# An antibody Fv against ribosomal protein S24e

The target was the 30S ribosomal protein S24e from Candidatus Woesearchaeota archaeon.

Target sequence: MQLTINSKKPNVLLDRTEVQGKIQFEGATPSNIILSEALSKECKSNAQLVIVKHIYTQFGTQEATFEAIVYHNLESKHKTELMTKHLKKKIDEQKKAQEATKAA

Starting Fv, numbered sequentially along each chain: VH: EVQLVESGAEVKKPGSSVKVSCKASGGSIDNYFTSWVRQAPGQGLEWMGGILAIQDLTNYAQKFQGRVTITADRSTSTVYMELSGLRSEDTAVYYCARYNPNSPGSMLSLWGRGTLVTVSS VL: QSVLTQPPSASGTPGQRVTISCSGSSSNIGSYDVYWYQQLPGTAPKLLIYRNNKRPSGVPDRFSGSKSGTSASLAISGLRSEDEADYYCATWDNSLNAVVFGGGTKLTVL

Folding the sequences together gives this model.
Amino acid sequence: MQLTINSKKPNVLLDRTEVQGKIQFEGATPSNIILSEALSKECKSNAQLVIVKHIYTQFGTQEATFEAIVYHNLESKHKTELMTKHLKKKIDEQKKAQEATKAA
Amino acid sequence: EVQLVESGAEVKKPGSSVKVSCKASGGSIDNYFTSWVRQAPGQGLEWMGGILAIQDLTNYAQKFQGRVTITADRSTSTVYMELSGLRSEDTAVYYCARYNPNSPGSMLSLWGRGTLVTVSS
Amino acid sequence: QSVLTQPPSASGTPGQRVTISCSGSSSNIGSYDVYWYQQLPGTAPKLLIYRNNKRPSGVPDRFSGSKSGTSASLAISGLRSEDEADYYCATWDNSLNAVVFGGGTKLTVL
């Protein structure tokens, strides 16, 4: 797998770096774990700090683009990812309640 | 306990450059995004940019792009800000600031005391 | 001109409640958490409120923050003379890829 980073944008508020780039590979599309390990080496970090958001494959090619987050520390990662999970759960619960009301 | 220790006040002529230092005493700079924020006399705070030292990764505010250079020396735990083409409008107190690990997830919670840079003819 | 708009001044008498507004846009306050800084004369800014409404250790509970849409507000109840300072809101702006500050509010305690 060949990894190219096209953009690194530090986000000071969230104490993380937003990363975009592409991968070239043979065979199957690399997993999030494999990409996270490659990104951690490239960013002089560790895989625990990396979140792969999206891998966009192009039909009929051995290339993909990706979007990932590299947190600067575990404290910021845990807080941001925990808040995201709670917000998503709350939105899902509101959507469920809305659907139940509509069906009634 | 980490402290951000800035270099002393400077007086500069228009057209010259200034290089201000920020040493992290009692800790590392490697895994922290260190920012520079300036404040002209009687004016507000202005973010200039910063660096994630371990990756040598910078982000500069558009206003300062091309005039500011931020670097890090990880062996001395020191971040530097160099501003070129100085004008009278660049007279300000220059702060370094970053995340404080004792303040969970907080943006710019640890500050240096500031460095006064005076640009006069 | 600052990206975030604050009133340039505010005032109150001891014991009263004062609010300081911070107006932004969808690219900043509408998308990201708001932080507030207190700056006493001759000192570096101090973090007062983080993530819209949370206080760091050592900040009295008479300071509170809120956010609605693209606006944020700092409230100070039980106003004291020691609260006389400059107050700045701050957040991230995704279109500028930068930290942005309000222009600051000078609070006078009468």

All structures and binding outcomes described here were predicted from models of the complex, and none was measured.

## The hydrophobic patch at target V12 and L13

The first variant, heavy M107L + light N97S, lowered predicted affinity. In the parent sequence, heavy M107 lay against target L13 and light N97 against target K9. The variant could not be placed reliably on the target, so its contacts were unknown. Branched leucine may have lacked methionine's reach, or serine may have been too short to meet K9, but the two effects could not be separated.

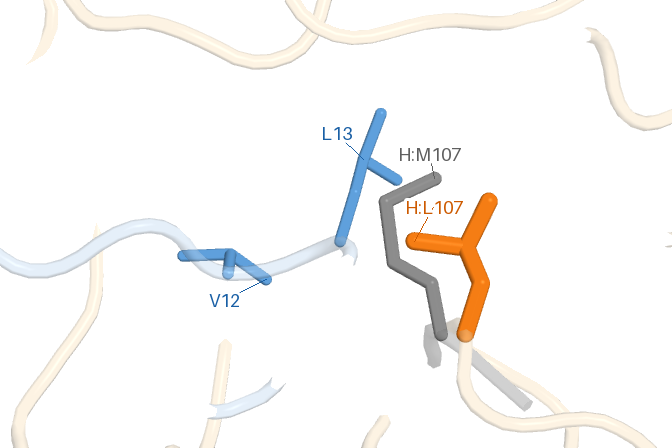
Heavy M107L beside target V12 and L13, with the old side chain in gray, the new one in orange and target residues in blue. Each close-up shows one of several predicted models, with close polar atoms joined by dashes; a bond that most other predictions lack is treated as absent in the text.

With light V99W, predicted affinity fell steeply. The valine, in CDR-L3, had made a nonpolar contact with target V12, and no dependable binding arrangement emerged with tryptophan. Although also hydrophobic, the indole ring was probably too large for a space that suited valine.

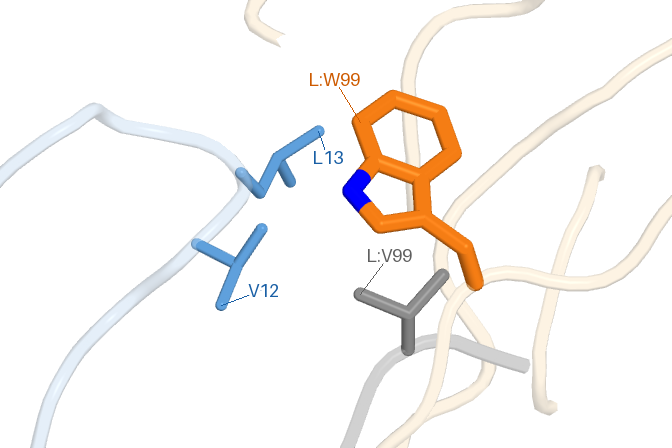
Light V99W with target V12 and L13.

Heavy L108A + light T91S was predicted to destabilize the complex. Heavy L108 had only grazed target V12, as light T91 had target L13, yet shortening both left the binding mode uncertain. Such marginal contacts explained little, although either residue might have helped support the loops around the patch.

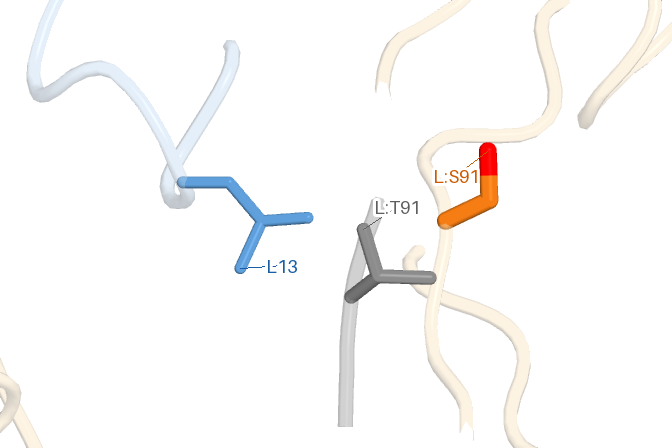
Light T91S near target L13.

## CDR-H2 against target K8, P10 and H72

Predicted affinity fell with heavy L52F. The leucine had rested on target H72, and the variant gave no trustworthy model of the complex. An aromatic ring can pair well with histidine, but in this parent sequence the extra bulk was apparently not accommodated.

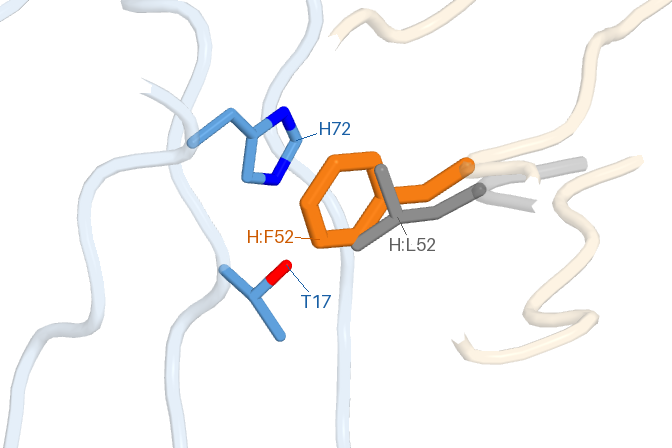
Heavy L52F with target T17 and H72.

Heavy L57V + light R51K was predicted to destabilize the complex severely. Heavy L57 had spanned target K8 and P10, while light R51 only brushed target K79 and M83. The variant's position on the target was unresolved. Withdrawal of the shorter valine from K8 and P10 was a plausible cause, though the lysine could have contributed despite keeping the positive charge.

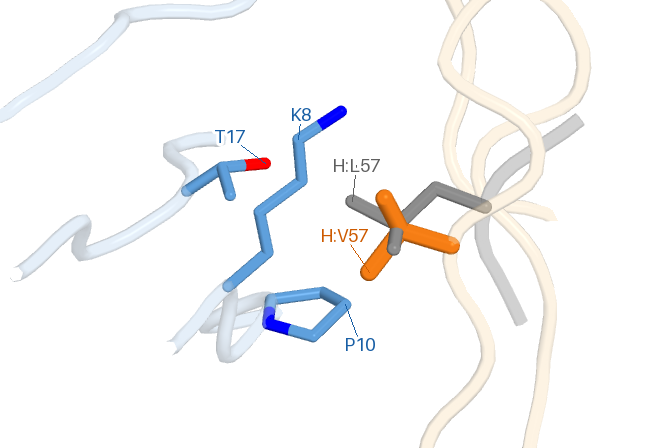
Heavy L57V with target K8, P10 and T17.

Heavy Q55K brought a large fall in predicted affinity. The glutamine had hydrogen-bonded to target K8 and to the backbone of target C43, against which it also lay. No convincing complex was obtained with lysine. Unlike an amide, a charged lysine side chain cannot accept a hydrogen bond, and it would probably have been repelled by target K8.

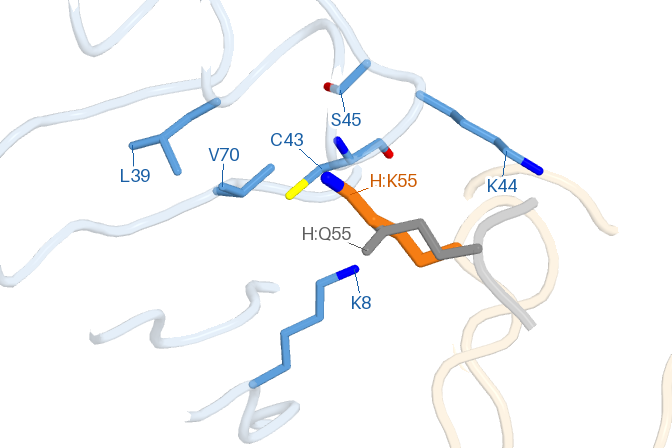
Heavy Q55K laid onto the parent's pose, with target K8, L39, C43, K44, S45 and V70.

## The partners of target V12 and H72

When light V99R was introduced, predicted affinity dropped sharply. The valine's contact with target V12 gave way to an ill-defined complex. Arginine would have brought both bulk and charge to a nonpolar site, where shedding its bound water would be costly.

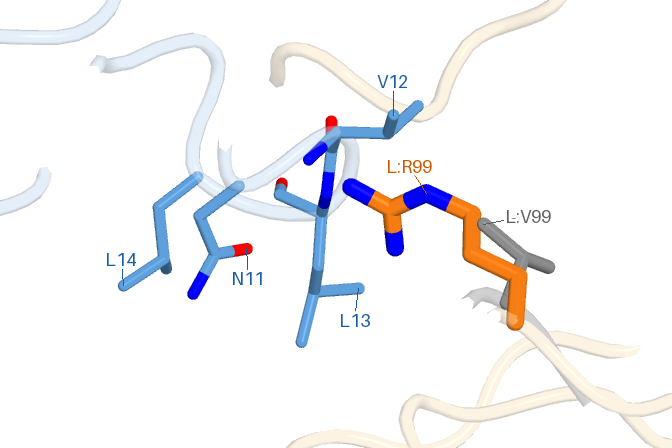
Light V99R laid onto the parent's pose, with target N11, V12, L13 and L14.

Light V99N was predicted to destabilize the complex, though less than tryptophan or arginine had. Again, the model could not establish what replaced the contact with target V12. Asparagine is close to valine in size but polar, so the three replacements together suggested that polarity was unfavorable here and that large side chains were worse.

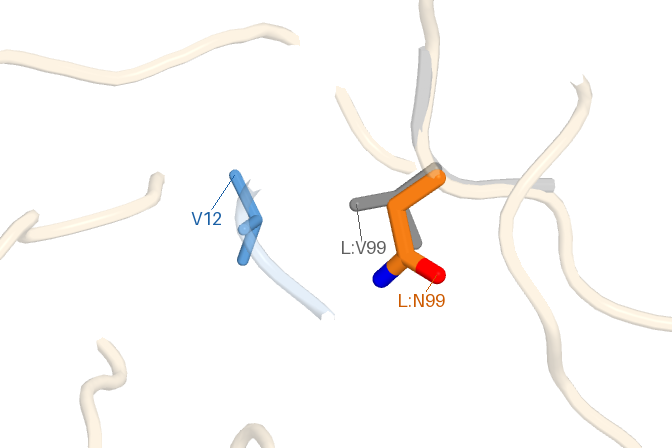
Light V99N beside target V12.

For heavy L52V + light R51E, predicted affinity fell. Neither the leucine's contact with target H72 nor the arginine's faint approach to target K79 and M83 could be followed into the variant, whose placement was doubtful. Glutamate might have been expected to attract K79, while valine may have fallen short of H72, but their separate effects were unknown. The starting Fv remained the parent sequence.

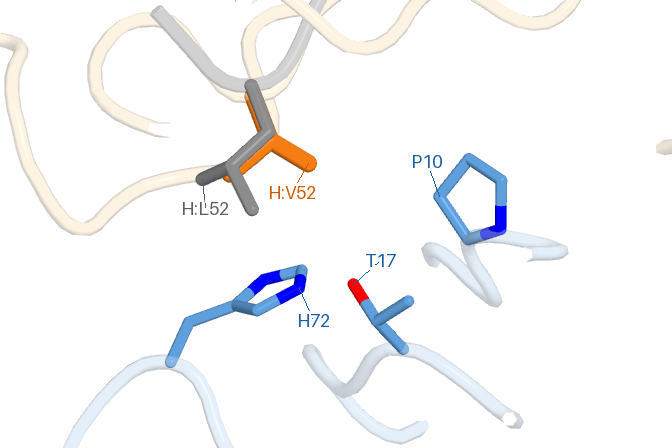
Heavy L52V with target P10, T17 and H72.

## Target K9, P10 and the surrounding contacts

Heavy P104Q + light N97R raised predicted affinity, and both replacements entered the parent sequence. Light N97 had simply rested against target K9, whereas arginine hydrogen-bonded to the backbone of target K9 and P10 and formed a salt bridge with target E18. In CDR-H3, the backbone hydrogen bond from heavy P104 to target K79 disappeared, and glutamine found no lasting partner. The long arginine, with its several hydrogen-bond donors, offered a plausible explanation, but neither replacement was tested alone.

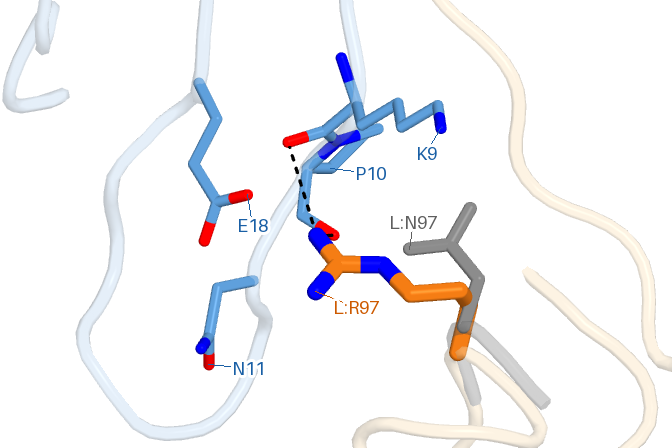
Light N97R with target K9, P10, N11 and E18.

On this new parent sequence, heavy L57I was predicted to destabilize the complex. Isoleucine met target K8 and P10 just as leucine had, so the contacts did not explain the loss. Branching next to the backbone, a feature shared with the valine tried earlier, may have fitted this surface less well.

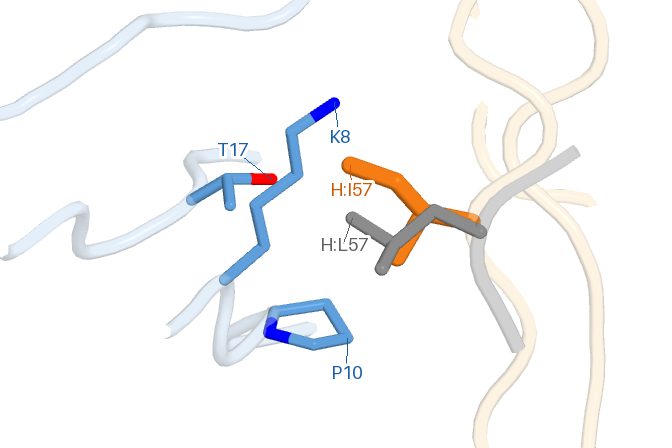
Heavy L57I with target K8, P10 and T17.

Light D33A left predicted affinity essentially unchanged and was not retained. Both aspartate and alanine at this CDR-L1 position only skimmed target L13. The carboxylate therefore seemed to make little net contribution.

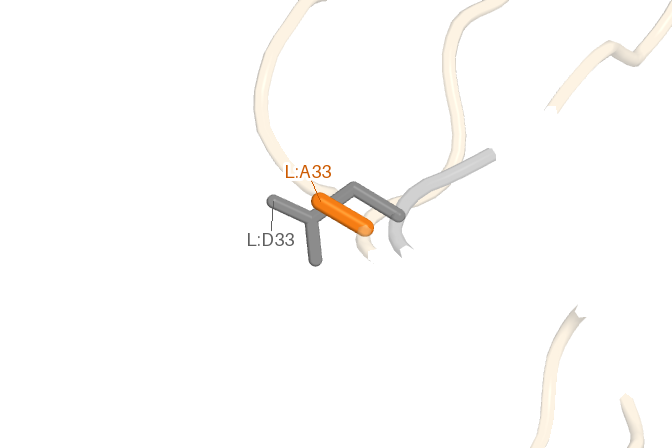
Light D33A, with no target residue close enough to be drawn.

Predicted affinity fell a long way with heavy L52P. Where leucine had lain against target H72, proline yielded no well-defined complex. Its ring restricts the backbone and removes an amide hydrogen, so it may have distorted CDR-H2 as well as reaching less far toward the histidine.

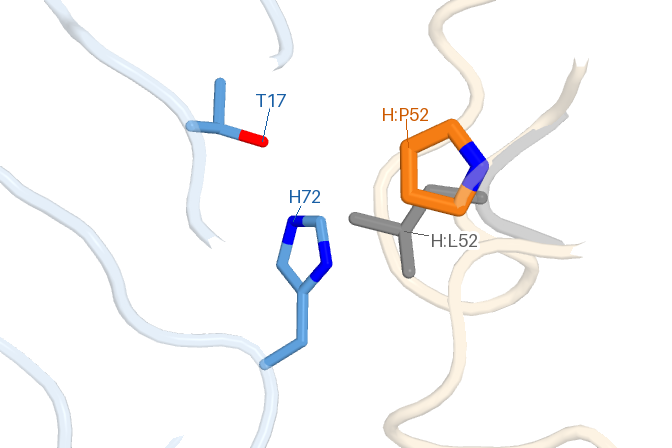
Heavy L52P with target T17 and H72.

The variant heavy I54L + light R51G lowered predicted affinity. Leucine preserved the contact of heavy I54 with target K44, while glycine lost the slight contacts of light R51 with target K79 and M83. A changed fit against K44 or a more flexible CDR-L2 could have been responsible. Neither replacement was kept.

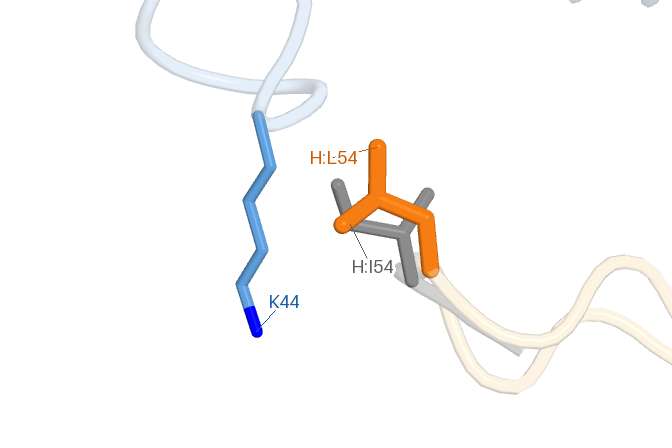
Heavy I54L beside target K44.

## Around target D15, L13 and H72

Heavy Y99R was predicted to stabilize the complex and joined the parent sequence. The CDR-H3 tyrosine had made only glancing contact with target D15, N73, E75, S76 and K79, whereas arginine formed a salt bridge with D15. Elsewhere, light R51 came close to the like charge of target K79. The new ion pair apparently outweighed any repulsion there.

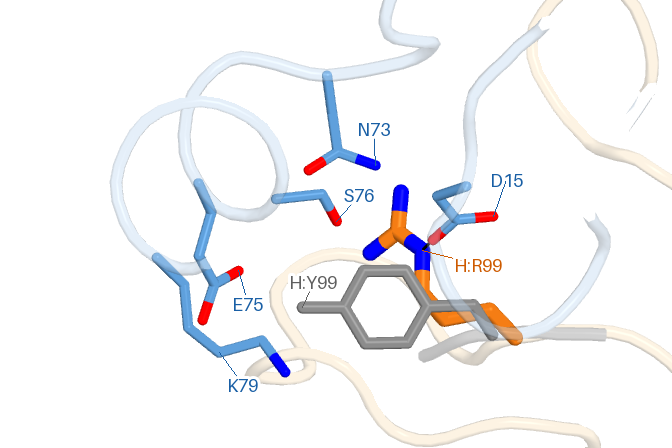
Heavy Y99R with target D15, N73, E75, S76 and K79.

Light Y32N caused a steep fall in predicted affinity and was discarded. Asparagine still touched target L13, as tyrosine had, but the hydrogen bond between heavy Q55 and target K8 was lost. A small polar amide probably covered the leucine much less effectively than an aromatic ring, and the change in the other chain suggested a subtle shift across the interface.

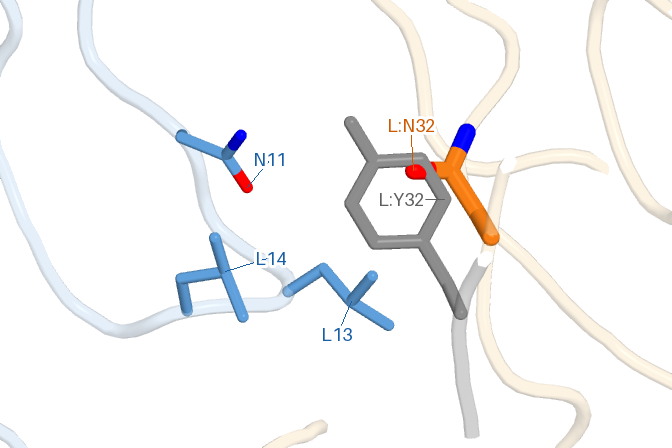
Light Y32N with target N11, L13 and L14.

Heavy L52F, now made in the updated parent sequence, raised predicted affinity and was retained. Phenylalanine kept the leucine's contact with target H72, while heavy Q55 exchanged its hydrogen bond to target K8 for one to target T17. The same replacement had lowered predicted affinity in the starting Fv, which lacked heavy Y99R, heavy P104Q and light N97R. Those changes may have settled the Fv in a position that could use the larger ring, although the contacts did not establish how.

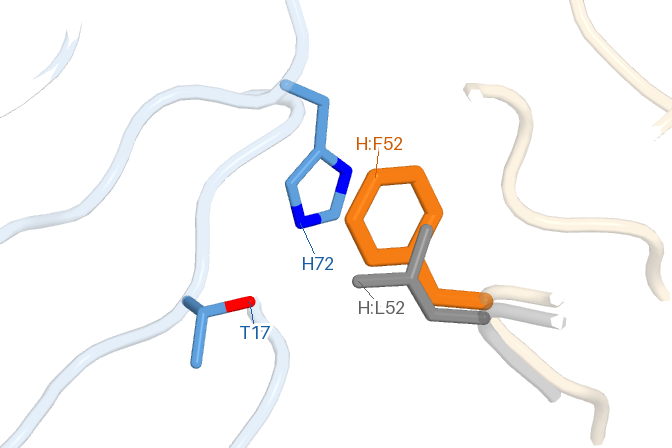
Heavy L52F with target T17 and H72.

## What the target asked of a binder

The best design carried heavy L52F + heavy Y99R + heavy P104Q + light N97R, and its predicted affinity was far above that of the starting Fv.

Final sequence: VH: EVQLVESGAEVKKPGSSVKVSCKASGGSIDNYFTSWVRQAPGQGLEWMGGIFAIQDLTNYAQKFQGRVTITADRSTSTVYMELSGLRSEDTAVYYCARRNPNSQGSMLSLWGRGTLVTVSS VL: QSVLTQPPSASGTPGQRVTISCSGSSSNIGSYDVYWYQQLPGTAPKLLIYRNNKRPSGVPDRFSGSKSGTSASLAISGLRSEDEADYYCATWDNSLRAVVFGGGTKLTVL

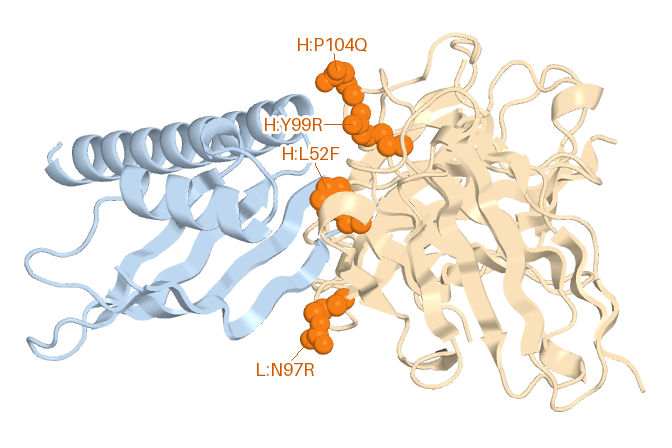
The whole final complex, with the target in pale blue, the binder in pale orange and side chains that differ from the start as orange spheres.

The predictions favored a nonpolar enclosure for target V12 and L13. In the confidently modeled final complex, heavy F33, light W92 and light V99 met V12, while heavy M107 and light Y32, Y35 and W92 surrounded L13. Of the side chains compared, small hydrophobic valine served best at light 99 and aromatic tyrosine at light 32.

In CDR-H2, the predictions favored glutamine at heavy 55, bonding to target T17 and the C43 backbone, and leucine at heavy 57, lying over target K8, P10 and T17. Heavy 52 called for a sizable hydrophobic group against target H72, with phenylalanine preferred only in the later background. Arginine was favored at heavy 99, opposite target D15. The case for arginine at light 97 was weaker, since it arrived with heavy P104Q and its new bonds were not among the final contacts.

The predictions argued against bulk or polarity at light 99, asparagine at light 32, lysine at heavy 55, proline at heavy 52 and even isoleucine at heavy 57. Positive charge was rewarded where it found an acidic partner, and disfavored in the hydrophobic patch or beside target K8.